The target is a single-stranded DNA-binding protein from Phascolarctobacterium.

Target sequence: MNNIEVTGRLTKDPEIKYTATGVVVAKFRLAENIYNKKEGKKDAQFHNVVAFGKVAENIGNTLSKGRKIHVSGSVKHSNYLKDEERRTFTEIAVRTFEYCDSKPDTNTTPKPAA

Starting binder: GKLYVLSREDYKRILRAIYRILKEEYGYEFSYEEEDIDMMVEALMEANGDRRLSMRQIIESFAEIVAEFNKGVDRDDVFSAARKVVREFLKERQ

All structures and outcomes here come from computational prediction, and none has been measured in the lab.

## Candidate 1

The binder takes two mutations, L44→Y and K71→G. L44, in helix 2, only grazes target V23, while K71, in a loop, lies against target Y80 and F89.

The candidate scores far above the starting design, and both mutations are carried forward. Y44 packs against target V23, and the backbone of G71 hydrogen-bonds to target E91. Binder Y28, F30 and S31 gain contacts with target Y80, S78 and H77, respectively. The larger ring and the more flexible loop may both help.

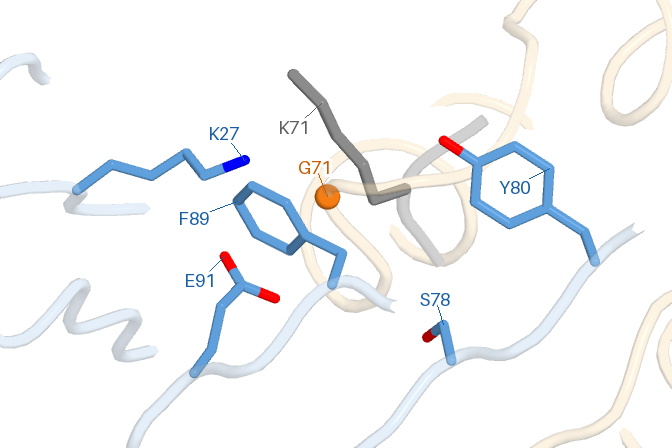
K71→G near target Y80, F89 and E91, with the old side chain gray, the new residue orange and the target blue. In every panel, a dashed line is a polar contact in that particular model; some don't hold up in repeat predictions, and the text doesn't count them.

## Candidate 2

E68→Y and F69→M alter neighbors in helix 3. E68 forms salt bridges with target K17 and K27, and F69 touches target V50, F52, K76 and A93.

Together they score below the best design so far and are dropped. Y68 packs on target K17, V25 and F52 without the salt bridges, and M69 keeps only F52. Losing the charge pairs is a plausible cost, though this candidate cannot separate the two mutations.

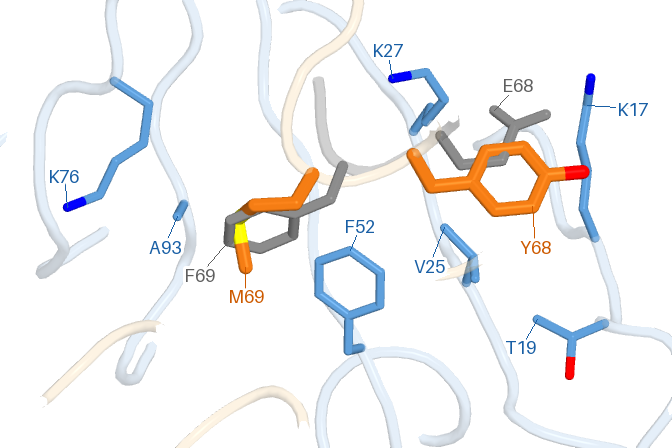
E68→Y and F69→M with target K17, K27, F52 and K76.

## Candidate 3

This candidate combines R51→E with I65→L. Loop residue R51 hydrogen-bonds to the backbone of target T21, and I65, in helix 3, rests on target F52.

It scores above the best design so far and replaces it. E51 has no stable contact, but L65 reaches target T19 and V23 as well as F52. Binder E33 also gains a salt bridge to target K76, and N48 a hydrogen bond to target T21. Leucine may fit this largely nonpolar patch better, but its effect is not isolated.

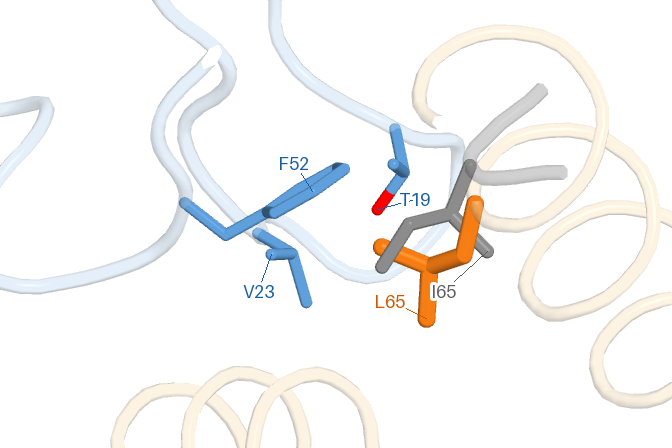
I65→L beside target T19, V23 and F52.

## Candidate 4

E33→R changes the loop residue paired with target K76. F69→Y adds a hydroxyl to the ring lying on target F52, K76 and A93.

The result falls far below the best design so far, and neither mutation stays. Y69 keeps the ring's contacts, while R33 moves to target N2. The salt bridges to target K76 from both E33 and D36 are gone, so reversing the charge near that lysine is a likely culprit.

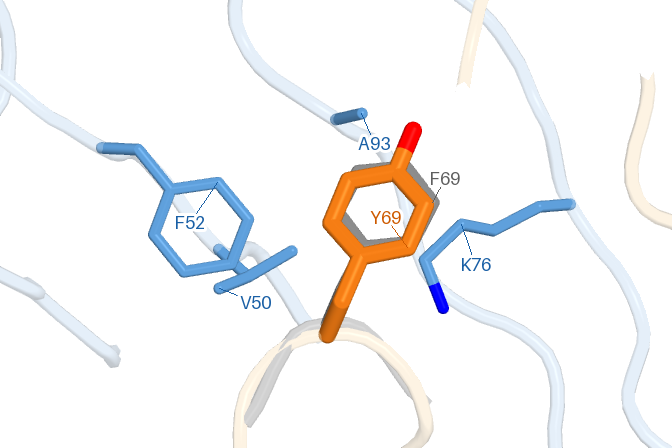
F69→Y among target V50, F52, K76 and A93.

## Candidate 5

F69→M is now tried alone, again replacing the ring against target F52, K76 and A93.

Scoring above the best design so far, it is kept. M69 touches only target F52, binder M39 joins it there, and E33 hydrogen-bonds to target N2. A flexible side chain may let its neighbors settle around F52. The result also points to E68→Y as the likelier liability in candidate 2.

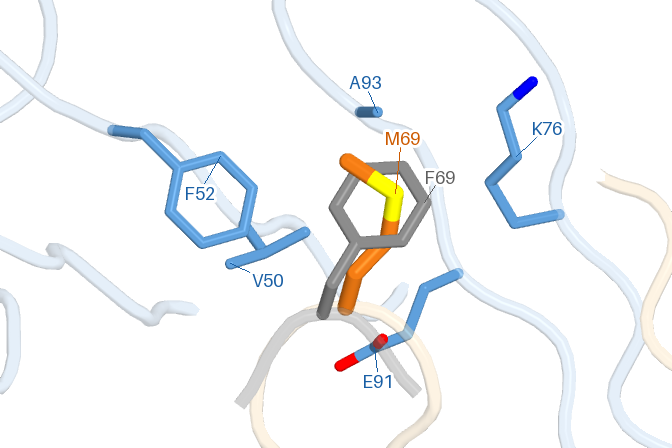
F69→M near target F52, K76 and A93.

## Candidate 6

The mutations are A47→L and M69→P. A47, in helix 2, sits against target V23, and M69 against target F52.

This pair scores far below the best design so far and is discarded. The prediction cannot place the binder reliably, so there are no new contacts to interpret. Leucine may crowd a tight spot, or proline may distort the end of helix 3.

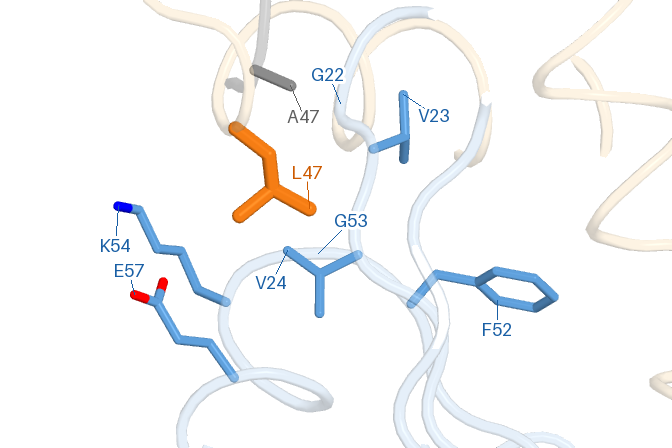
A47→L, overlaid on the earlier design's pose, near target V23, F52 and K54.

## Candidate 7

E35→D and D36→N both lie in helix 2. E35 forms a salt bridge with target R95, and D36 one with target K76.

The candidate lands far below the best design so far, which stays in place. D35 only brushes target N2, and N36 touches target K76 without a charge to pair with it. Shortening one acid and neutralizing the other removes both bridges, which probably explains the drop.

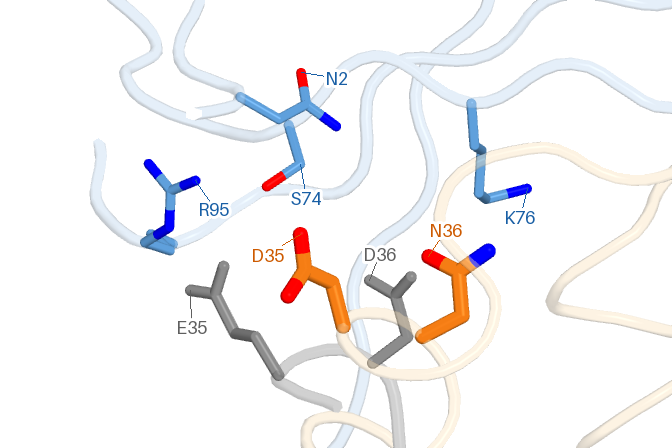
E35→D and D36→N with target N2, K76 and R95.

## Candidate 8

E68→Y is the sole mutation. E68 packs on target K17, V25 and F52 and pairs its charge with target K17 and K27.

It scores below the best design so far, so glutamate stays. Y68 preserves the packing and a backbone hydrogen bond to target K27 but loses both salt bridges. Charge therefore appears to matter here.

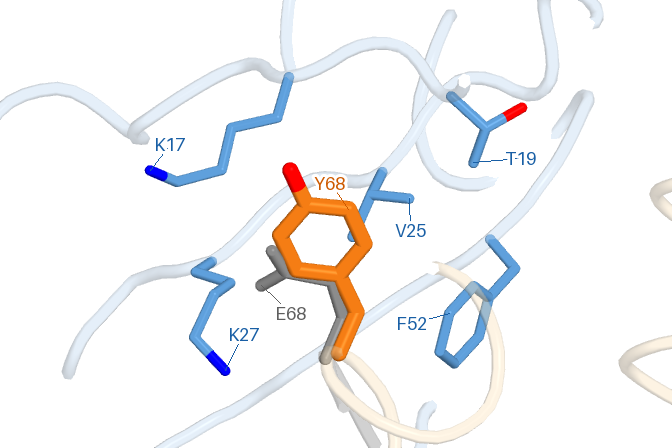
E68→Y beside target K17, V25, K27 and F52.

## Candidate 9

E51→R restores arginine at a loop position currently without a stable contact. S61→T changes a helix 3 residue that hydrogen-bonds to target T19 and T21.

The pair scores above the best design so far and is carried forward. R51 just grazes target T21, while T61 hydrogen-bonds to both its side chain and its backbone. Threonine may hold its hydroxyl in a better position, though the mutations are not tested separately. Position 51 has now changed in both directions in improved candidates, so its preference is unclear.

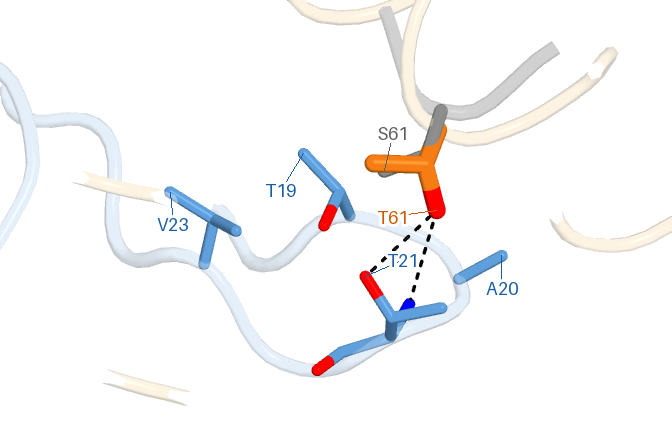
S61→T beside target T19, A20 and T21.

## Candidate 10

Y19→F accompanies E68→Y. Binder Y19, in helix 1, has no lasting contact with the target, whereas E68 bridges target K17 and K27.

The combination comes in below the best design so far and is set aside. F19 likewise stays clear of the target, and Y68 packs without the salt bridges, whose loss is the likelier cause.

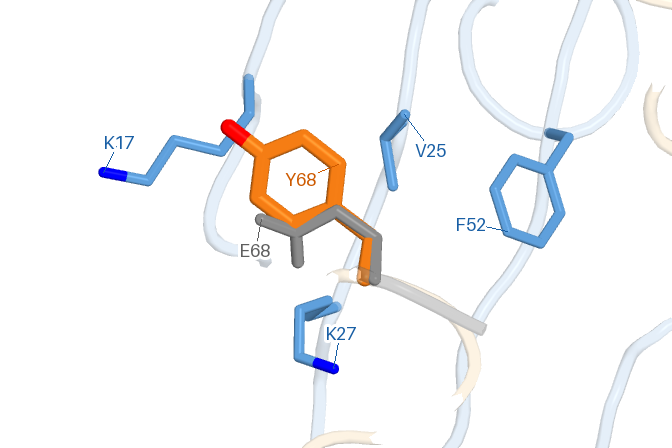
E68→Y with target K17, V25, K27 and F52.

## Candidate 11

E68→Y is tried alone on the design carrying R51 and T61, where E68 still pairs with target K17 and K27.

This time it scores far below the best design so far and is again dropped. Both salt bridges disappear, as does a hydrogen bond from binder N70 to target S78. The contacts do not clearly explain why the drop is larger than before.

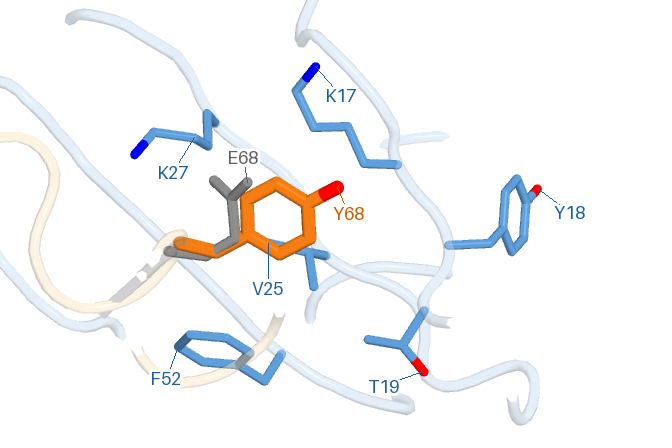
E68→Y near target K17, T19, V25 and K27.

## Candidate 12

L65→Y puts an aromatic ring where leucine packs on target T19, V23 and F52.

The candidate scores far below the best design so far, and leucine remains. Y65 touches the same residues, but binder Y44 loses target V23, N48 no longer packs on target T21, and T61 loses its bond to the T21 backbone. The ring seems too bulky, displacing its neighbors.

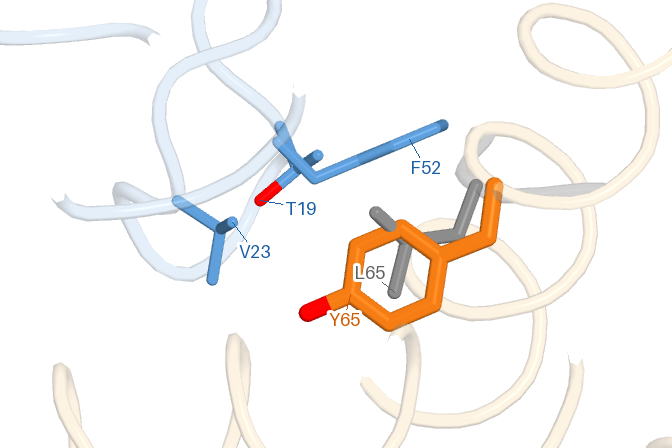
L65→Y against target T19, V23 and F52.

## Candidate 13

E46→Q is paired with E68→Y. E46, in helix 2, hydrogen-bonds to the backbone of target K54, and E68 holds target K17 and K27.

Their score is below that of the best design so far, so neither is kept. Q46 retains the hydrogen bond, which needs no charge. Y68 again lacks the salt bridges, probably the main cost.

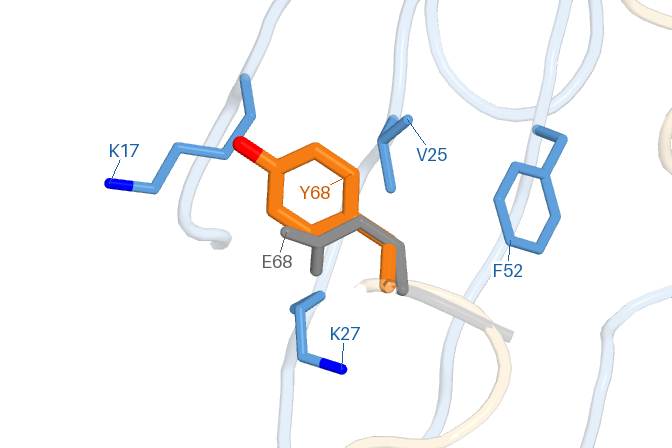
E68→Y alongside target K17, V25, K27 and F52.

## Candidate 14

T61→Y replaces the small residue that hydrogen-bonds to the side chain and backbone of target T21.

It falls far below the best design so far and is not adopted. Y61 lies on target A20 and T21 without those bonds, while binder M39, Y44 and L65 lose packing on target F52, V23 and T19, respectively. Tyrosine's hydroxyl probably sits too far out to substitute, and its ring may wedge the surfaces apart.

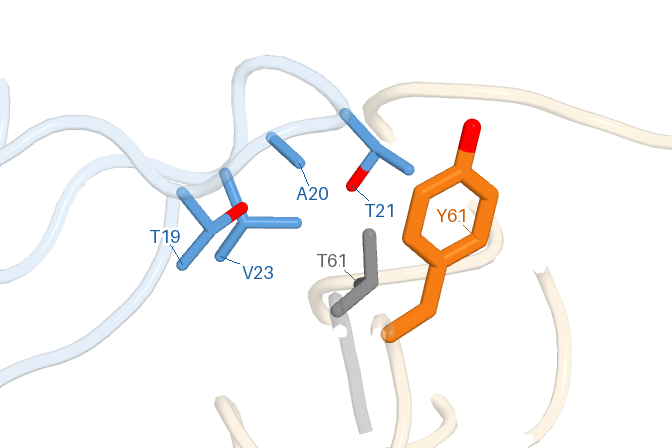
T61→Y near target T19, A20, T21 and V23.

## Candidate 15

L65→N swaps the leucine on target T19, V23 and F52 for a polar residue of similar size.

This scores far below the best design so far, and leucine is retained. N65 touches only target F52. Binder M39 and E68 lose F52, and A47 loses target V23. Taken with the tyrosine result, this suggests the site needs both moderate size and nonpolar character.

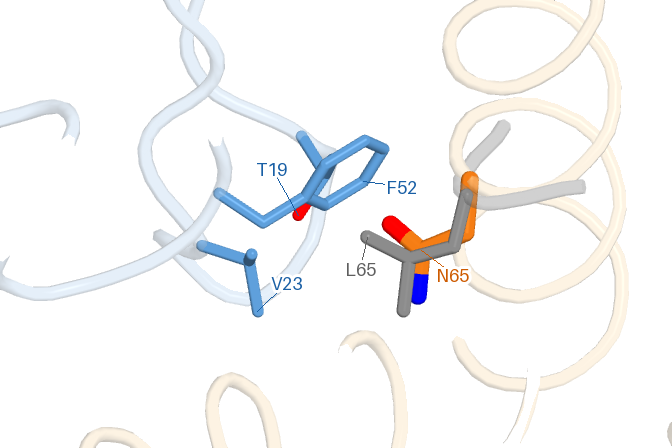
L65→N with target T19, V23 and F52.

## Candidate 16

The mutations are E29→T and Q57→Y. Loop residue E29 makes a backbone-to-backbone hydrogen bond with target N79, and Q57, in helix 3, skims target T21.

The candidate scores below the best design so far and is dropped. T29 keeps the backbone bond and Y57 packs on target A20, while binder N70 loses its bond to target S78. These modest changes offer no clear explanation.

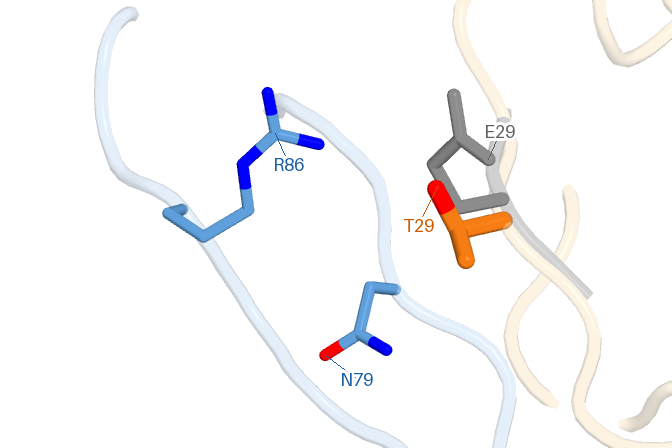
E29→T near target N79 and R86.

## Candidate 17

F30→W enlarges a loop residue resting on target S78. N48→R replaces a helix 2 residue hydrogen-bonded to the side chain and backbone of target T21.

The pair scores far below the best design so far, and neither is kept. W30 stays on target S78, but neighboring binder S31 loses its backbone pairing with target H77. R48 makes no stable contact. Either disruption could account for the result.

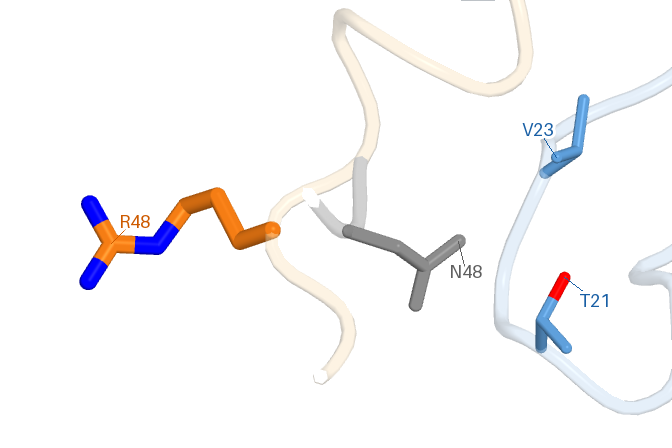
N48→R near target T21 and V23.

## The final design

Candidate 9 is the best overall and scores far above the starting design, with a confidently predicted interface. It carries L44→Y, S61→T, I65→L, F69→M and K71→G, and position 51 is arginine as at the start.

Final sequence: GKLYVLSREDYKRILRAIYRILKEEYGYEFSYEEEDIDMMVEAYMEANGDRRLSMRQIIETFAELVAEMNGGVDRDDVFSAARKVVREFLKERQ

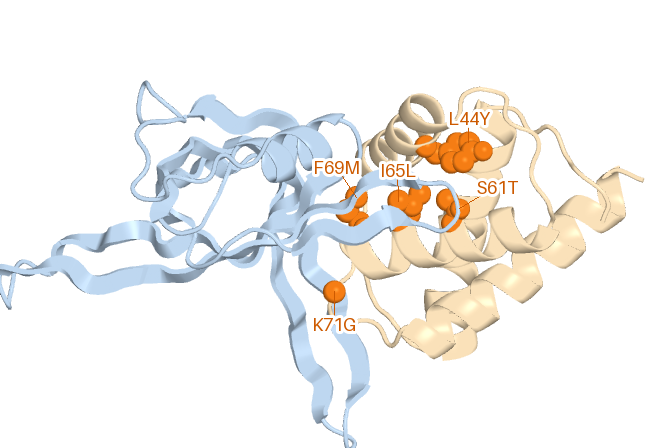
The final complex, with the target pale blue, the binder pale orange and side chains that differ from the start as orange spheres.

## What the target wants

The predictions favor nonpolar packing over target V23 and F52, supplied by binder M39, A43, Y44, A47, L65 and M69. Position 65 suits leucine far better than tyrosine or asparagine, and position 69 prefers methionine to phenylalanine.

Around that patch, they favor acids facing the target's basic residues: binder E68 with target K17 and K27, E35 with target R95, and D36 with target K76. The evidence is clearest for E68, since every candidate with tyrosine there scores lower.

At target T21, the favored partners are compact hydrogen-bonding residues, binder T61 and N48. Binder E29 and S31 pair through their backbones with target N79 and H77, and G71 bonds to target E91.

The predictions argue against large rings at binder positions 61 and 65, a polar residue at 65, and removing or reversing the acidic charges. Leucine at 47, proline at 69, tryptophan at 30 and arginine at 48 also warrant caution, though each was tried only alongside another mutation.